# Mutating a minibinder against barstar

The target is barstar (barnase inhibitor) from Nocardioidaceae.

Target sequence: MLRDAPTLPDAVGCPHAGSAVPVEERSREPPYDGSVAAMTYTPTISCQADLEEAWRHLMQPLGFSGPSLWFMAVTPDDRAFPHLTQIEDCHRVPAPEEVLSLVAGVGAILDDVAPGARIAFLRTRPGRGGVDAEDRAWARALYGAARATGVALEVVHLATDRDVWPLPADAA

Starting binder: MKVYQYLLKISKEDEEFFNPRKIFRLKDGSKRPSDLTDEEKEELKEISEEAFNSLSEEEKKDVKKLSELLKKFFFGN

The two are predicted to dock like this:
Amino acid sequence: MLRDAPTLPDAVGCPHAGSAVPVEERSREPPYDGSVAAMTYTPTISCQADLEEAWRHLMQPLGFSGPSLWFMAVTPDDRAFPHLTQIEDCHRVPAPEEVLSLVAGVGAILDDVAPGARIAFLRTRPGRGGVDAEDRAWARALYGAARATGVALEVVHLATDRDVWPLPADAA
Amino acid sequence: MKVYQYLLKISKEDEEFFNPRKIFRLKDGSKRPSDLTDEEKEELKEISEEAFNSLSEEEKKDVKKLSELLKKFFFGN
Repeated sequence: MLRDAPTLPDAVGCPHAGSAVPVEERSREPPYDGSVAAMTYTPTISCQADLEEAWRHLMQPLGFSGPSLWFMAVTPDDRAFPHLTQIEDCHRVPAPEEVLSLVAGVGAILDDVAPGARIAFLRTRPGRGGVDAEDRAWARALYGAARATGVALEVVHLATDRDVWPLPADAA
Repeated sequence: MKVYQYLLKISKEDEEFFNPRKIFRLKDGSKRPSDLTDEEKEELKEISEEAFNSLSEEEKKDVKKLSELLKKFFFGN
């Protein structure tokens, strides 16, 4: 079994009650009418700040057991596609050809499934220090692969035990 | 290499809040997806099915296609 991942998320109540309050839009749903509809998380992502907020929402509470690379698609109408992938054990930046293969492969899949979509990457890792050299190396590798393949990429982000930061291309 | 895929779900009025990180908060937040008990995995599967069933038919088709292509890409032939 090569993919032992939970395919779908768990949204069970009270174990989550002690977390920091998420920054969420208040529902405009009218008073109870006897029906309930589950909804997917599809924020509008039209700028770096929107994406940072989306990652902060998705990754809280902060606190990571090991390094991961996450990605999701942002569709041309600036909505998060309701699917998230996590690659665990991302300790060191892979060889450039491996990063290129990842970006090109995911890009080709998105061209098929959601034409015009952009990839949003997030690095997560334990630690309470700020952005470090390895974080920047990951961002440089992803941006380099995106340039080489023509794949559209959102600003790469980092989440640590302390906070979420953008890793923009000009600072990588 | 371990790769996990998630659907994203949130309740309209914050009555149910899903965040893939919350299932890893048991104790000190260090629990990895591979450390989930069978009960936790089943609970995650149930919520994921609910999130999937809340999608439009077109979204369901696209999510299924994305999931299958990513499986082939990471683990496939």

All structures and outcomes here are computed predictions, untested by experiment.

## Leu7Pro + Lys45Glu

Leu7Pro + Lys45Glu probably leaves the binder holding the target more tightly in the model. Binder position 7 only grazes target Pro82 either way, and position 45 has no lasting contact. The pose shifts: binder Phe18 reaches target Leu58 and the binder's Ser34 backbone bonds to target Glu88, while binder Leu8 leaves target Tyr41 and Leu58. Proline may help by constraining the backbone, though neither mutation is tested alone. This candidate becomes the reference, on which further mutations build.

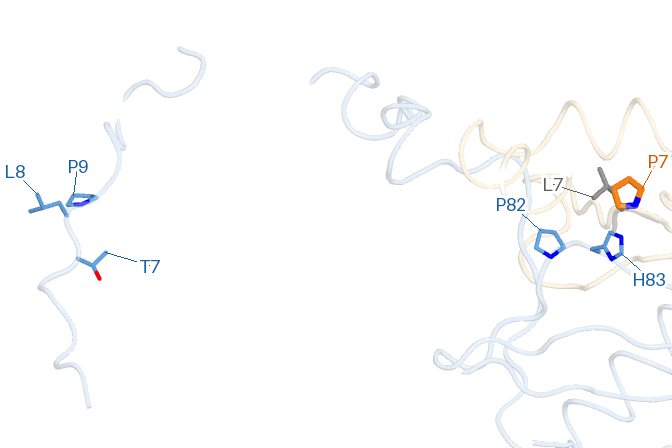
Leu7Pro near target Pro82 and His83, with the old side chain gray, the new one orange and target residues blue. Here and below, any dashes link polar atoms that lie close in one sampled model; only those that persist from model to model count as bonds in the text.

## Tyr6Asp + Leu8Val

The Tyr6Asp + Leu8Val variant is expected to bind far less tightly than the reference. Binder Tyr6 lies against target Trp70 and Leu84 and hydrogen-bonds to Gln86, while binder Leu8 covers target Pro82, His83 and Leu84. Both also pair with the target's backbone. Neither replacement keeps a stable contact, and the binder sits differently. A short, charged aspartate presumably suits this hydrophobic patch poorly. The reference stays.

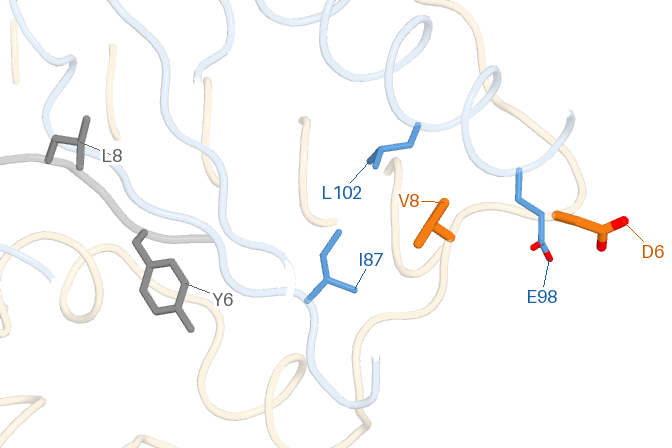
Tyr6Asp + Leu8Val with target Ile87, Glu98 and Leu102, the old binder overlaid on the new pose.

## Ile10Phe + Lys12Phe

In the Ile10Phe + Lys12Phe variant, the predicted interaction is roughly preserved. As the pose shifts, binder loop position 10 trades target Tyr41 for Thr42, Pro43 and Ala80, and binder Phe12 takes over Tyr41. Losses elsewhere, including binder Phe18 against target Leu58, may offset the new aromatic packing. Neither mutation is kept.

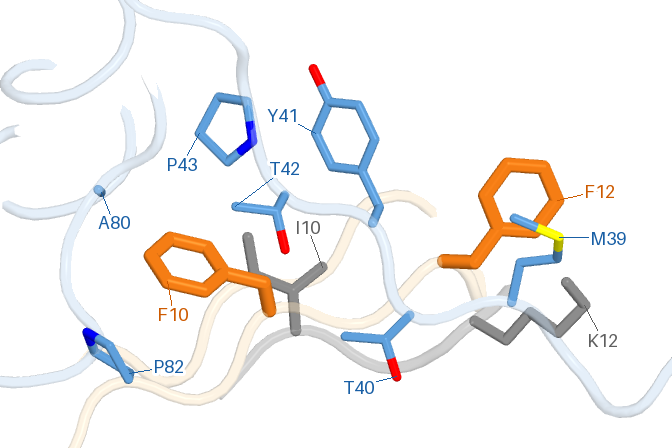
Ile10Phe + Lys12Phe with target Tyr41, Thr42, Pro43 and Ala80, the old binder overlaid on the new pose.

## Lys9Gly + Lys31Tyr + Ser48Lys

Lys9Gly + Lys31Tyr + Ser48Lys is predicted to leave the binder more tightly bound. Direct contacts explain little: binder Gly9 and Tyr31 only brush the target, and position 48 stays out of the interface. However, binder Leu8 regains target Tyr41 and Leu58 and adds a backbone hydrogen bond to Tyr41, perhaps because a neighbouring glycine frees the loop. This candidate becomes the reference.

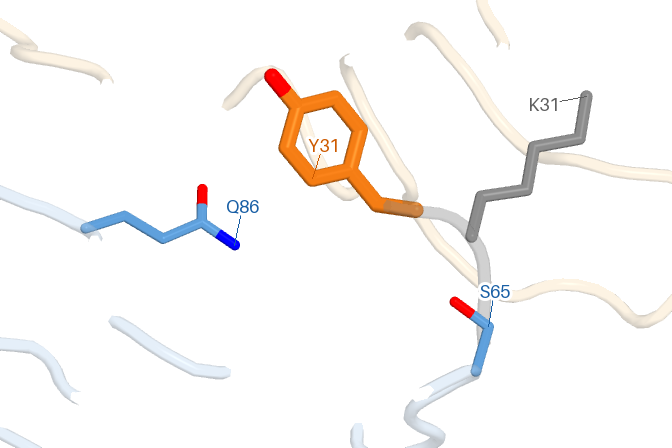
Lys31Tyr beside target Ser65 and Gln86.

## Gln5Lys + Glu15Lys + Ser54Leu

The Gln5Lys + Glu15Lys + Ser54Leu variant should, by prediction, bind far less tightly than the reference. Binder Gln5 rests on target His83 and hydrogen-bonds to it, whereas binder Glu15 and Ser54 make little or no contact. That makes position 5 the natural suspect, but the variant cannot be placed reliably, so no new contacts support the guess. All three are dropped.

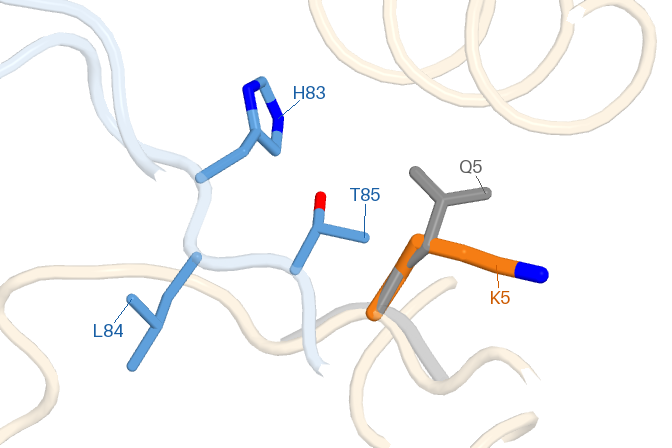
Gln5Lys with target His83, Leu84 and Thr85.

## Leu8Ile + Arg21Gln + Tyr31His

With Leu8Ile + Arg21Gln + Tyr31His, the modelled interaction is about as strong as before. Binder Ile8 retains leucine's hydrophobic packing, though not the backbone bond to target Tyr41. Binder Gln21 gives up arginine's hydrogen bonds to the target backbone at Met59, Pro61 and Gly63. Binder His31 may compensate, since it bonds to target Met59 and lies against Phe64 and Trp70. The reference is unchanged.

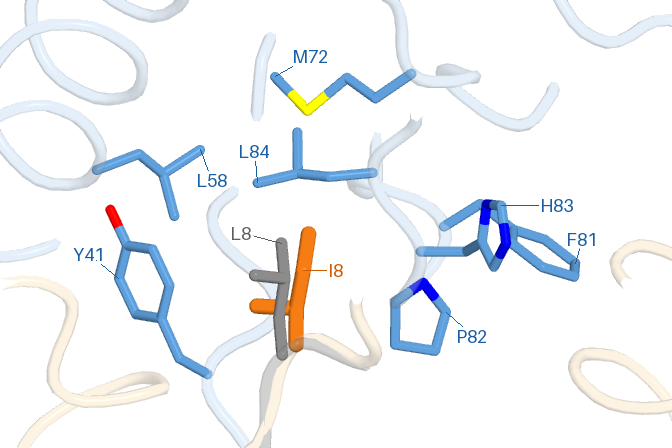
Leu8Ile among target Tyr41, Leu58, Pro82, His83 and Leu84.

## Tyr6Leu + Leu8Thr + Arg32Met

Tyr6Leu + Leu8Thr + Arg32Met leaves the binder with a much looser predicted grip. Binder Leu6 keeps only its backbone pairing with target Leu84, suggesting that hydrophobicity alone cannot replace the ring. The smaller, polar Thr8 of the binder loses both backbone bonds, to target Tyr41 and Pro82. Binder Met32 cannot form arginine's salt bridge with target Asp89. The pose shifts, and the candidate is discarded.

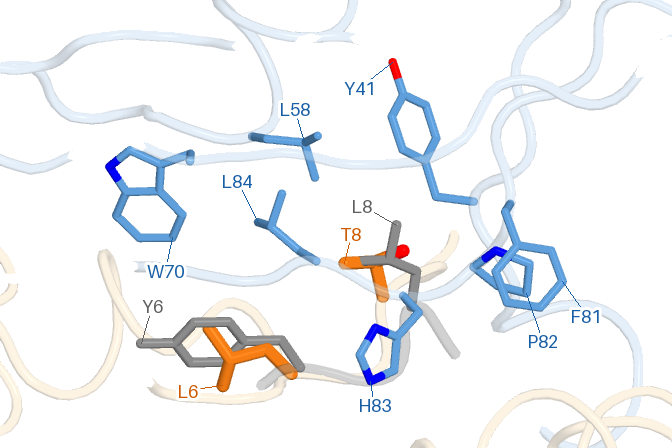
Tyr6Leu + Leu8Thr with target Leu58, Trp70 and Leu84, the old binder overlaid on the new pose.

## Ile10Pro + Ser11Pro + Leu26Lys

The Ile10Pro + Ser11Pro + Leu26Lys variant is expected to bind more tightly than the reference. Binder position 10 moves from target Met39 to Ala38, positions 11 and 26 make no persistent contact, and binder Lys22 picks up target Pro61. These small changes hardly explain the gain. The prolines may stiffen the loop, and lysine may suit an exposed site better than leucine. This is the new reference.

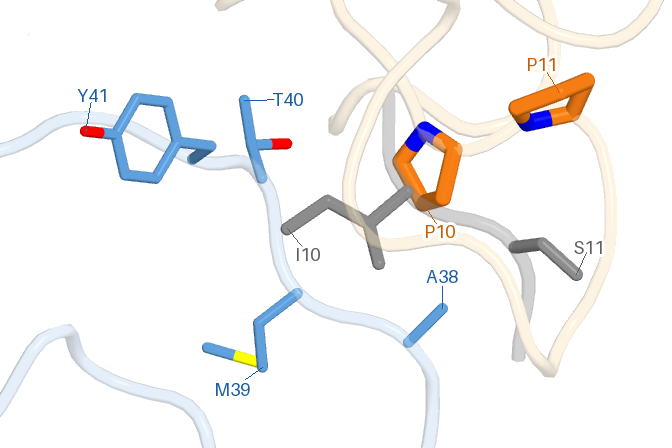
Ile10Pro + Ser11Pro beside target Ala38, Met39, Thr40 and Tyr41.

## Gln5Phe + Tyr6Phe + Ser67Met

In the Gln5Phe + Tyr6Phe + Ser67Met variant, the computed interaction is weakened. Both phenylalanines in the binder's strand still pack against the target, and binder Met67 settles on target His83. What disappears is side-chain hydrogen bonding, from binder Gln5 to target His83 and from binder Tyr6 to target Gln86. Extra nonpolar contact apparently does not repay that loss, and the reference stands.

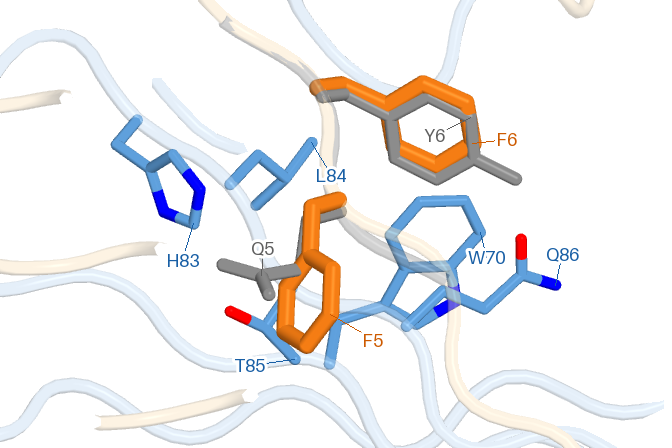
Gln5Phe + Tyr6Phe with target Trp70, His83, Thr85 and Gln86.

## Tyr4Ala + Arg21Tyr + Glu59Asp

Tyr4Ala + Arg21Tyr + Glu59Asp probably loosens binding, according to the model. Binder Ala4 keeps its backbone pairing but cannot reach target Glu88. Binder Tyr21 loses arginine's hold on the target backbone, along with packing against Met59, Phe64 and Trp70. The binder's shorter Asp59 no longer bonds to target Thr40. Any of these losses could matter, and none of the mutations is kept.

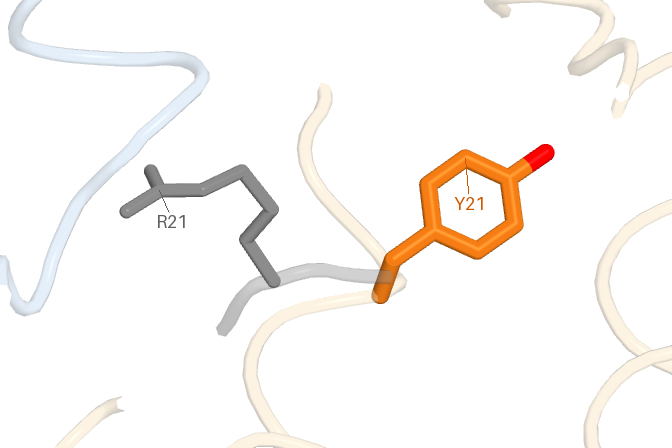
Arg21Tyr, the old binder overlaid on the new pose, with no target residue near enough to draw.

## Tyr6Phe + Lys12Asp

The Tyr6Phe + Lys12Asp variant should have lower predicted affinity than the reference. Binder Phe6 stays against target Trp70 and Leu84 but loses Gln86, while binder position 12 has no stable contact either way. The missing tyrosine hydroxyl is the likeliest cause, although the charge reversal could contribute. The reference stays.

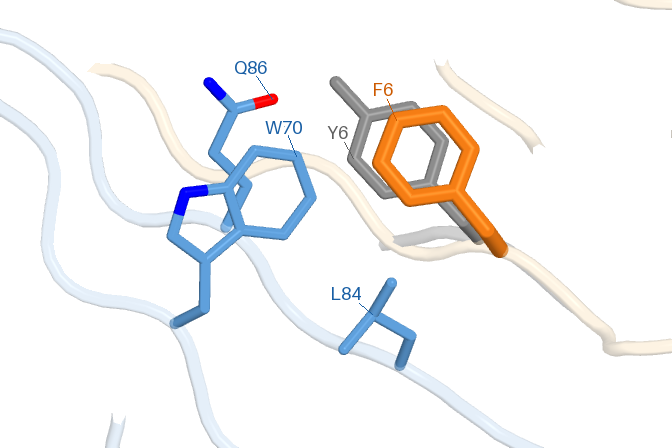
Tyr6Phe with target Trp70, Leu84 and Gln86.

## Tyr4Phe + Phe17Ile

With Tyr4Phe + Phe17Ile, the predicted interaction weakens. Binder Phe4 still rests on target Glu88 but has no hydroxyl to bond with it. In the binder's loop, Ile17 retains target Tyr41 and His57 but loses Leu58. Either the polar bond or the ring's reach may matter. Both mutations are dropped.

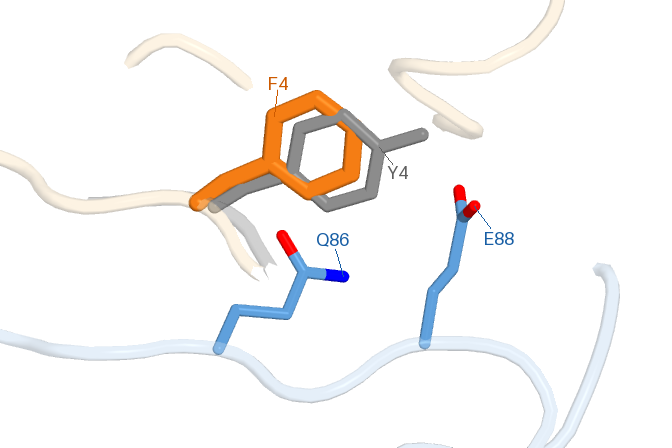
Tyr4Phe beside target Gln86 and Glu88.

## Tyr6Lys + Leu69Ala

Tyr6Lys + Leu69Ala is predicted to leave the binder far less tightly bound. Binder Lys6 loses every tyrosine contact, including the backbone pairing, whereas binder Ala69 still meets target Ile109. The pose shifts, and binder Val3, Tyr4 and Leu8 lose contacts too. As with aspartate, a charge replacing the ring seems to unseat the strand. The candidate is discarded.

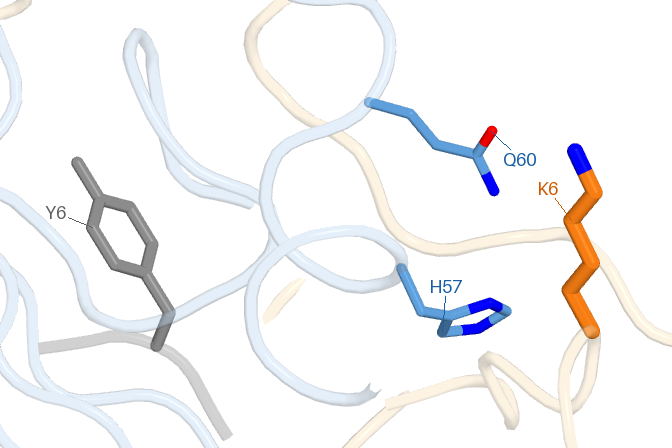
Tyr6Lys with target His57 and Gln60, the old binder overlaid on the new pose.

## Glu16Gln + Glu59His + Val63Phe

The Glu16Gln + Glu59His + Val63Phe variant is expected to bind about as well as the reference. Binder Gln16 and His59 lose hydrogen bonds to target His57 and Thr40, respectively. His59 now lies against target Phe81 as well as Pro82, and binder Phe63 keeps valine's partners, target Phe81 and His83. Those bonds may be dispensable, or packing may compensate. The reference is retained.

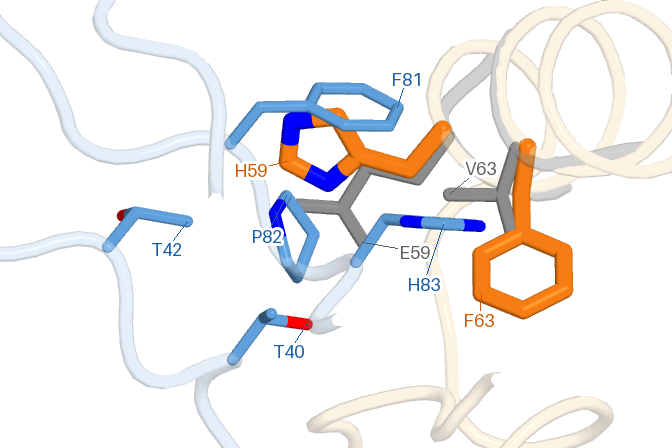
Glu59His + Val63Phe with target Thr40, Phe81, Pro82 and His83.

## Leu70Phe + Phe73Ile

In the Leu70Phe + Phe73Ile variant, the modelled interaction is weakened. On the binder's third helix, Phe70 adds target His83 and Val106 to its contacts, while Ile73 loses target Leu102. Crowding at 70 or lost reach at 73 could be responsible, so touching more residues need not mean fitting better. Neither mutation is kept.

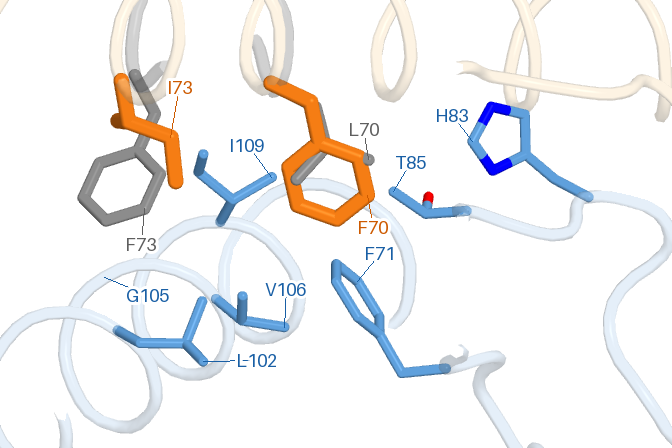
Leu70Phe + Phe73Ile with target Phe71, His83, Leu102, Val106 and Ile109.

## The final design and what the target wants

The best design combines Leu7Pro + Lys9Gly + Ile10Pro + Ser11Pro + Leu26Lys + Lys31Tyr + Lys45Glu + Ser48Lys. It is predicted to bind far better than the start, with a confidently modelled interface.

Final binder: MKVYQYPLGPPKEDEEFFNPRKIFRKKDGSYRPSDLTDEEKEELEEIKEEAFNSLSEEEKKDVKKLSELLKKFFFGN

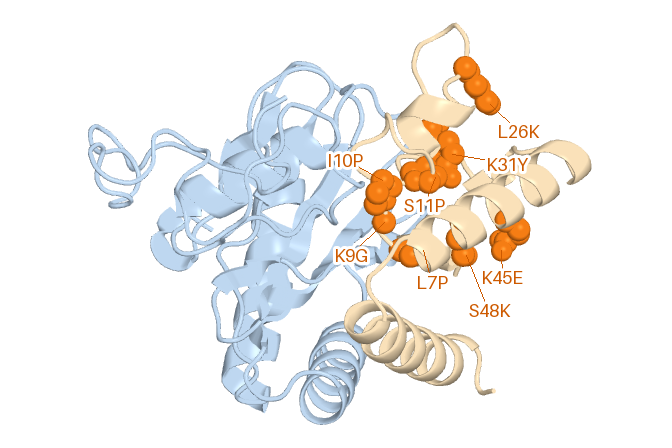
The final complex, target pale blue and binder pale orange, with side chains that differ from the start as orange spheres.

Because mutations come in groups, preferences at single positions are inferences. The predictions favor a binder strand paired with target Leu84, Gln86 and Glu88, carrying side chains that both pack and hydrogen-bond: Tyr4, Gln5 and especially Tyr6. Binder position 8 suits leucine or isoleucine against target Leu58 and Leu84. They also favor keeping binder Phe17 near target Leu58, a hydrogen-bond donor such as binder Arg21 at the target's Met59 backbone, and binder Arg32 opposite target Asp89. Binder Leu70 and Phe73 suit the hydrophobic face around target Ile109.

The predicted gains come from mutations with little direct contact, including proline and glycine just beyond binder Tyr6. The predictions argue against placing a charge at binder position 6, removing its ring, or trading the strand's hydrogen-bonding side chains for purely nonpolar ones.